Researcher: The target is a SnoaL-like protein from Nocardioidaceae.

Target sequence: MTPTTADRLALDDLVHRYTLLVDQRAFAAVGDLFTSDAELVLPDPPSSLQPTVEVLGREAVVTALGRLAGFAATFHAVVGRIADVDADRPDRATGRVACEAHHVSTADDGRAQDLTWYLHYDDEYALVDGRWLIARRALTIEVITTGPVRKVRS

Starting binder: DWFAAMMLYFRFRGAVEEDGDADRARRLIRRFERFLREYKEQYRRDVERMRREGVDPREVERFIRNAERRIERLREQLEEMRRLLRRFEERQRR

Folding the sequences together gives this model.
Amino acid sequence: MTPTTADRLALDDLVHRYTLLVDQRAFAAVGDLFTSDAELVLPDPPSSLQPTVEVLGREAVVTALGRLAGFAATFHAVVGRIADVDADRPDRATGRVACEAHHVSTADDGRAQDLTWYLHYDDEYALVDGRWLIARRALTIEVITTGPVRKVRS
Amino acid sequence: DWFAAMMLYFRFRGAVEEDGDADRARRLIRRFERFLREYKEQYRRDVERMRREGVDPREVERFIRNAERRIERLREQLEEMRRLLRRFEERQRR
């Protein structure tokens, strides 16, 4: 079922808030985008590029995403998004998001490296107290690339 | 942590495949070995704590199974790193 215009705008805002807030290191605010009992399912690269590591509950999600603070920078680029509202449950929706997730770190020889995941989020959303929230997000990595980084904003 | 093993692995691949830097590759293997030892130690402490705190035995058993699976995956990754370095070093010799 096609979401209303208002639902599409709200779900689009939700998806972009996640990526912008993660890159800003506002992990508590990212937690507010999830339902209290939300599930985040992460891959375990390089051994598994499919969602295999279950993170249950808002607090655990915040802790898991907070590990991204170990990178010198992250940059999540949303490159595509669709969402559908459940015909039988208009307070539930699903989505699929295409994203390039860039992770910049410094190696022991001083060189900076970008490790990029070309990934999809498979999402379940719930309308809670008038707000769309993420109830479940599963990450599938399609491609991992690495490359040199010339400069990171200090 | 969740990212550490992945980062060490891909830095190792870059050292061998892009830079031909066997010394850095060897250092990265040693860092991976340290990470694996520390992960095992933390896992043992976590199980001990869970039992002391009276956590449901079914939950403790699930935690153990998940940790043992991850340890096995980490061991396999380490063995792959060792094989890749040996192959590289053999190609450098006559």
């Amino acid at each position: 079922m096609t979401p209303t215009t208002a639902d599409r705008l709200a779900l689009d805002d939700l998806v972009h808030r996640y990526t912008l807030l993660v890159d800003q290191r506002a992990f508590a605010a990212v937690g507010d985008l999830f339902t209290s009992d939300a599930e985040l399912v992460l891959p375990d690269p390089p051994s598994s590029l499919q969602p295999t590591v279950e993170v249950l509950g808002r607090e655990a999600v915040v802790t898991a995403l907070g590990r991204l603070a170990g990178f010198a920078a992250t940059f999540h680029a949303v490159v595509g998004r669709i969402a559908d509202v459940d015909a039988d449950r208009p307070d539930r929706a699903t989505g699929r998001v295409a994203c390039e997730a860039h992770h910049v770190s410094t190696a022991d020889d001083g060189r900076a490296q970008d490790l990029t995941w070309y990934l999809h989020y498979d999402d379940e959303y719930a309308l809670v107290d008038g707000r769309w929230l993420i109830a479940r997000r599963a990450l599938t990595i399609e491609v991992i690339t690495t490359g040199p980084v010339r400069k990171v904003r200090s | 942590d969740w990212f550490a093993a992945m980062m060490l692995y891909f830095r190792f691949r870059g050292a061998v495949e892009e830079d031909g830097d066997a010394d850095r590759a060897r250092r990265l293997i040693r860092r991976f070995e340290r990470f694996l030892r520390e992960y095992k130690e933390q896992y043992r402490r976590d199980v001990e704590r869970m039992r002391r705190e009276g956590v449901d035995p079914r939950e403790v058993e699930r935690f153990i199974r998940n940790a043992e699976r991850r340890i096995e995956r980490l061991r396999e990754q380490l063995e792959e790193m060792r094989r890749l370095l040996r192959r590289f070093e053999e190609r450098q010799r006559r």

Modeller: All structures and binding effects here are computed estimates that no experiment has tested.

Researcher: What happens with R to H at position 11, E to Y at 18 and D to E at 19, in the binder's first helix?

Modeller: This candidate is predicted to bind much worse, so the starting design remains the baseline. There, binder R11 hydrogen-bonds to the target's S105 and T106 backbone and rests against A107. Binder D19 forms a salt bridge with target R111, while E18 only grazes target T146. The altered binder has no reliable placement, and no single change can be blamed.

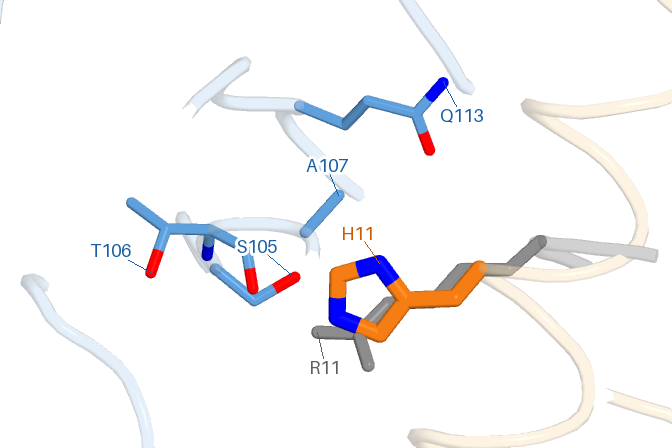
R to H at position 11 beside target S105, T106, A107 and Q113, with the old side chain gray, the new one orange and target residues blue. In every panel, a dashed line is a polar contact in that particular model; only those that persist from model to model count as bonds in the text.

Researcher: How about M to L at position 7, in the same helix?

Modeller: The predicted effect is positive, and L7 joins the baseline. Both side chains lie against target F71. Leucine is branched and less flexible than methionine, so it may cover that aromatic ring while giving up less freedom of movement.

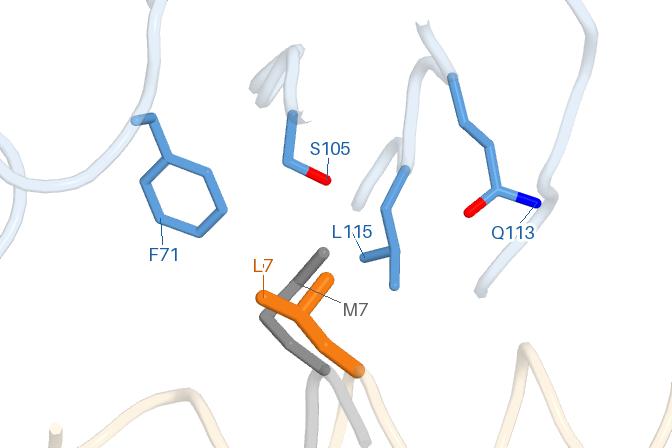
M to L at position 7, with target F71, S105, Q113 and L115.

Researcher: And Y to I at position 9, F to V at 10 and Q to V at 77?

Modeller: Together they are expected to hurt badly, and none is kept. All three original residues touch target P46, with Q77 reaching it from the binder's third helix. F10 also meets target L115, I144 and T146. The model cannot place this candidate with confidence. Smaller side chains may leave the proline poorly enclosed, and isoleucine and valine are also less favorable in helices.

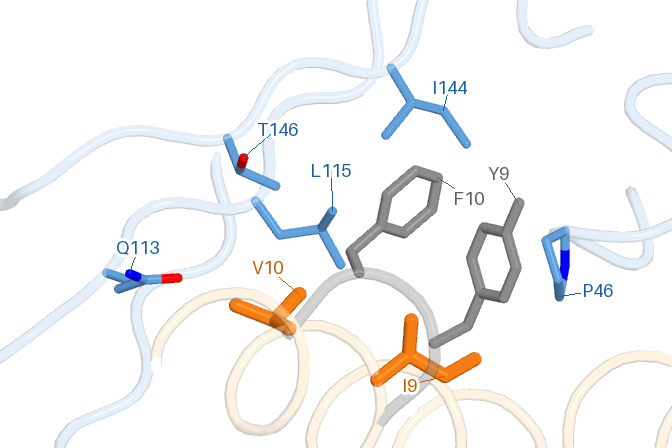
F to V at position 10 and Y to I at 9, with target P46, L115, I144 and T146.

Researcher: What does F to M at position 10 do alone?

Modeller: It is predicted to weaken binding, so F10 stays. Methionine still reaches target I144 and T146 but loses P46 and L115. The broad phenyl ring apparently spans this largely nonpolar patch in a way that a slender chain cannot.

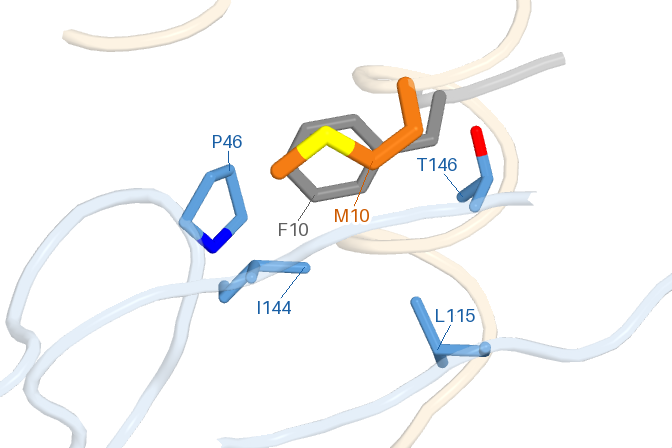
F to M at position 10, with target P46, L115, I144 and T146.

Researcher: What about R to Y at position 73, in the third helix?

Modeller: The predicted effect is strongly negative, and the baseline stands. Binder R73 lies along target D44 and S47 and makes a salt bridge with D44. With tyrosine, no trustworthy arrangement of the complex emerges. Its bulky, rigid ring may fit poorly against this polar loop.

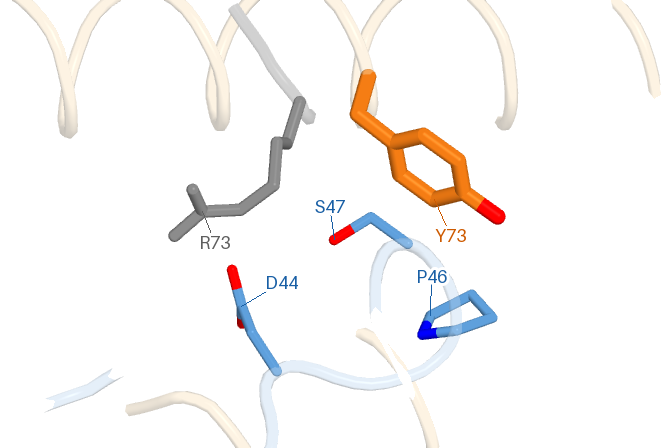
R to Y at position 73, with target D44, P46 and S47.

Researcher: Suppose we take W to P at position 2, in the loop that begins the binder.

Modeller: That candidate is predicted to bind better and becomes the baseline. Proline sits against target R67, as tryptophan does in the preceding baseline, so the contacts do not explain the gain. Proline often suits the start of a helix and might steady this end.

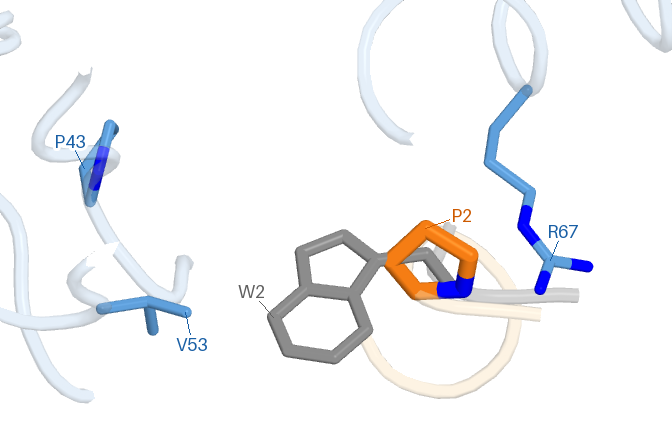
W to P at position 2, with target P43, V53 and R67.

Researcher: What comes of R to W at position 11?

Modeller: It is expected to help, and W11 is carried forward. Arginine's hydrogen bonds to target S105 and T106 disappear. Tryptophan keeps the contact with A107, extends to D108 and hydrogen-bonds to Q113. Binder L28 also comes to rest against target D108. A large ring with its own hydrogen-bond donor seems to suit this partly polar surface.

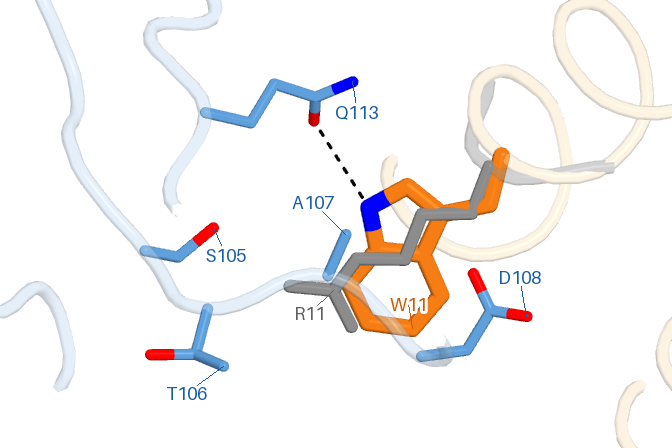
R to W at position 11, with target S105, T106, A107, D108 and Q113.

Researcher: And G to D at position 14, further along that helix?

Modeller: Predicted binding is essentially unchanged, so the baseline keeps glycine. G14 has no consistent partner, whereas aspartate hydrogen-bonds to target Q113. That bond may only repay the cost of drawing a charged group away from water.

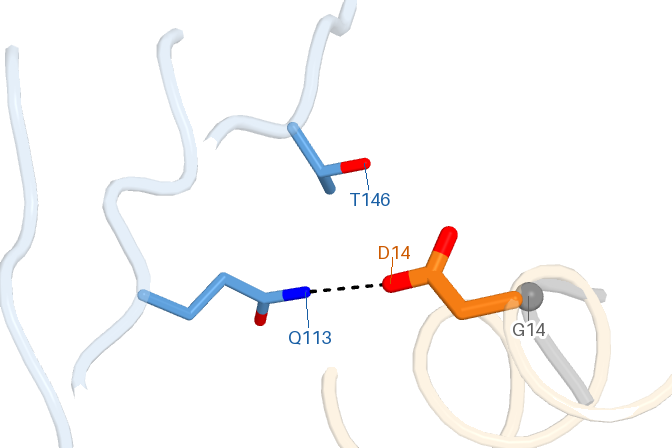
G to D at position 14, with target Q113 and T146.

Researcher: How does R to H at position 70, in the third helix, fare?

Modeller: It is predicted to weaken binding sharply and is set aside. Binder R70 presses against target D44 and pairs with its charge. Histidine, shorter and usually neutral, offers only a hydrogen bond to D44. In this baseline, that appears to be a poor exchange.

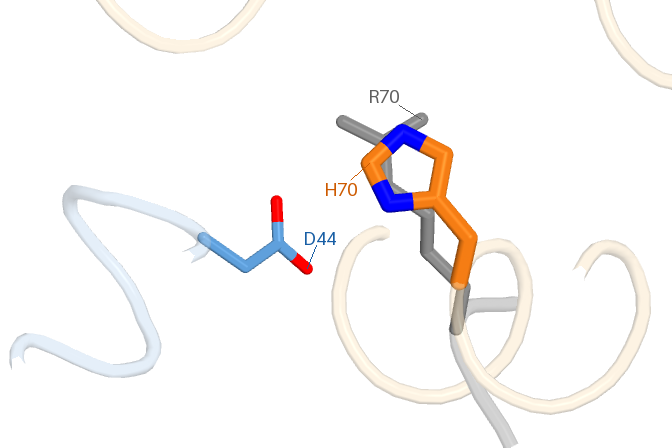
R to H at position 70, with target D44.

Researcher: What about R to A at position 45, in the second helix?

Modeller: The predicted effect is neutral, and the baseline stays as it is. Neither side chain makes a lasting contact with the target, which fits a position away from the interface.

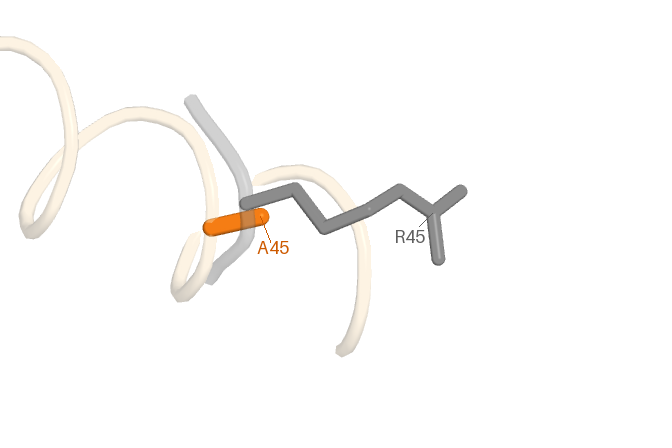
R to A at position 45, with no target residue near enough to draw.

Researcher: And R to K at position 31, also in the second helix?

Modeller: This one is predicted to bind worse, so R31 remains. Arginine only brushes target D108 in this baseline, and lysine forms a salt bridge with it. However, binder W11 loses its contact with D108 and its hydrogen bond to target Q113, now merely leaning on Q113. That disturbance may outweigh both the new bridge and the easing of a like-charge encounter between binder D19 and target D109.

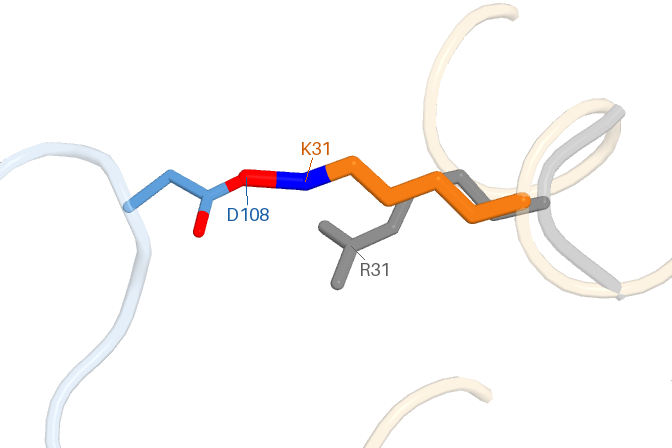
R to K at position 31, with target D108.

Researcher: What happens with F to I at position 3, A to V at 5 and R to S at 24?

Modeller: The combination is expected to hurt a great deal and is dropped. Binder F3 nestles among target R67, L68, F71 and W117, while A5 hardly reaches P46. Binder R24 forms salt bridges with target D108 and D109. The candidate's position on the target is too uncertain to read new contacts. Losing the ring or the charge could matter, but the effects cannot be separated.

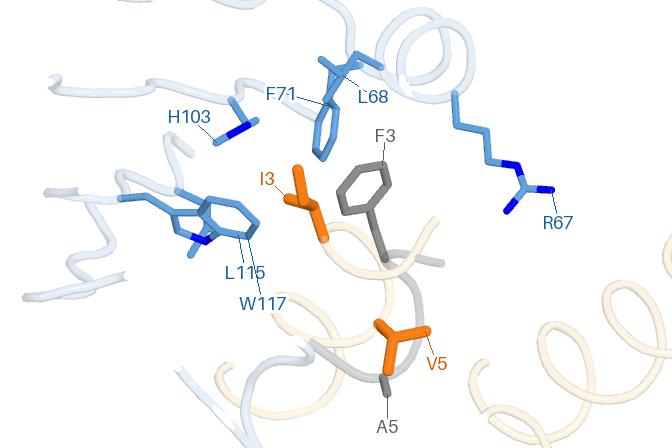
F to I at position 3 and A to V at 5, with target R67, L68, F71 and W117.

Researcher: What does R to D at position 24 do by itself?

Modeller: Its predicted effect is heavily negative, so the baseline keeps R24. Although arginine lies near the like charge of target R111, it pairs with D108 and D109, and aspartate holds no steady contact at all. Binder W11 again loses D108 and its hydrogen bond to Q113, settling against target R111 and Q113 instead. This acidic loop seems to call for a positive partner.

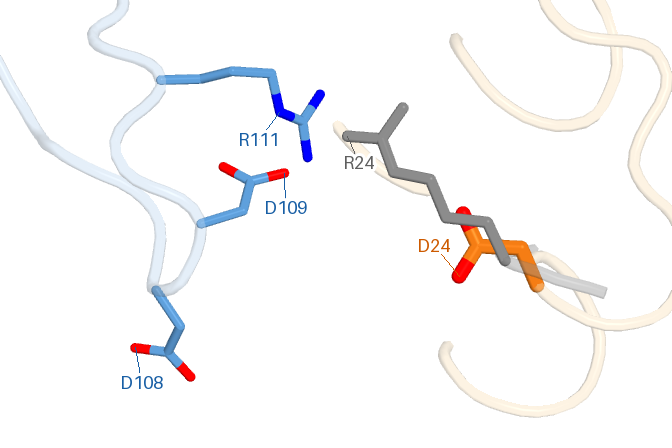
R to D at position 24, with target D108, D109 and R111.

Researcher: How about R to H at position 70, R to N at 73 and Q to D at 77 together?

Modeller: They are predicted to strengthen binding, and all three enter the baseline. Binder H70 and N73 replace the salt bridges to target D44 with hydrogen bonds. H70 also lies against D44, N73 keeps the contact with S47, and D77 keeps that with P46. Elsewhere, binder R62 now meets target E54 and L56, and binder R65 forms a salt bridge with E54. Shorter side chains may let the third helix settle against that target strand. H70 alone is predicted to hurt greatly, so its effect depends on its company, and no one change earns the credit.

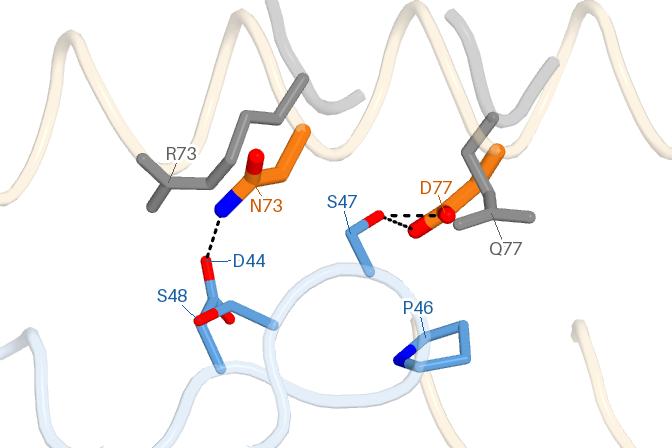
R to N at position 73 and Q to D at 77, with target D44, P46, S47 and S48.

Researcher: And M to I at position 6, Y to E at 9 and N to F at 66?

Modeller: This candidate is predicted to bind far worse, leaving the baseline intact. Binder M6 fits against target P45, L115 and W117, and Y9 covers P46. Binder N66 touches target V53 and hydrogen-bonds to the E54 backbone. No dependable complex is modelled after the changes. A reshaped nonpolar contact, a charge beside the proline and the loss of a hydrogen-bonding group could each contribute.

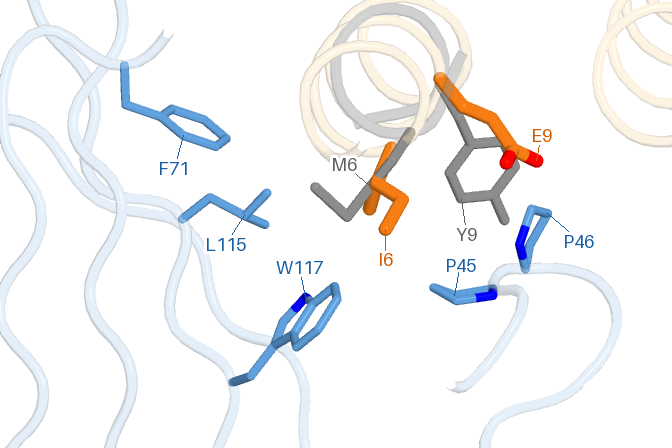
M to I at position 6 and Y to E at 9, with target P45, P46, F71, L115 and W117.

Researcher: Which design is best overall?

Modeller: The one carrying P2, L7, W11, H70, N73 and D77. It is predicted to bind much better than the start, and its interface is modelled with confidence.

Final sequence: DPFAAMLLYFWFRGAVEEDGDADRARRLIRRFERFLREYKEQYRRDVERMRREGVDPREVERFIRNAERHIENLREDLEEMRRLLRRFEERQRR

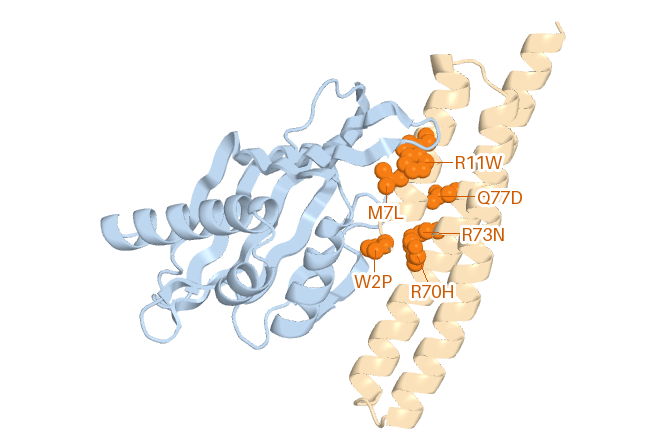
The whole final complex, with the target pale blue, the binder pale orange and side chains that differ from the start as orange spheres.

Researcher: What does this target want from a binder?

Modeller: The predictions favor a nonpolar face on the first helix, preceded by proline at 2. That means leucine at 7 against target F71, phenylalanine at 10 spanning target P46, L115, I144 and T146, and tryptophan at 11 reaching target A107, D108 and Q113. Binder F3, M6 and Y9 complete the face, though they are only varied in groups.

Around it, they favor arginine at 24 for target D108 and D109. On the third helix, they favor the polar set H70, N73 and D77 along the target's D44 loop, with binder R62, R65 and N66 engaging the strand around target E54.

They argue against slimming F10, reversing the charge at 24, putting tyrosine at 73 or introducing H70 alone. An added polar contact need not improve predicted binding, as aspartate at 14 and lysine at 31 show, especially when it unsettles a neighbor.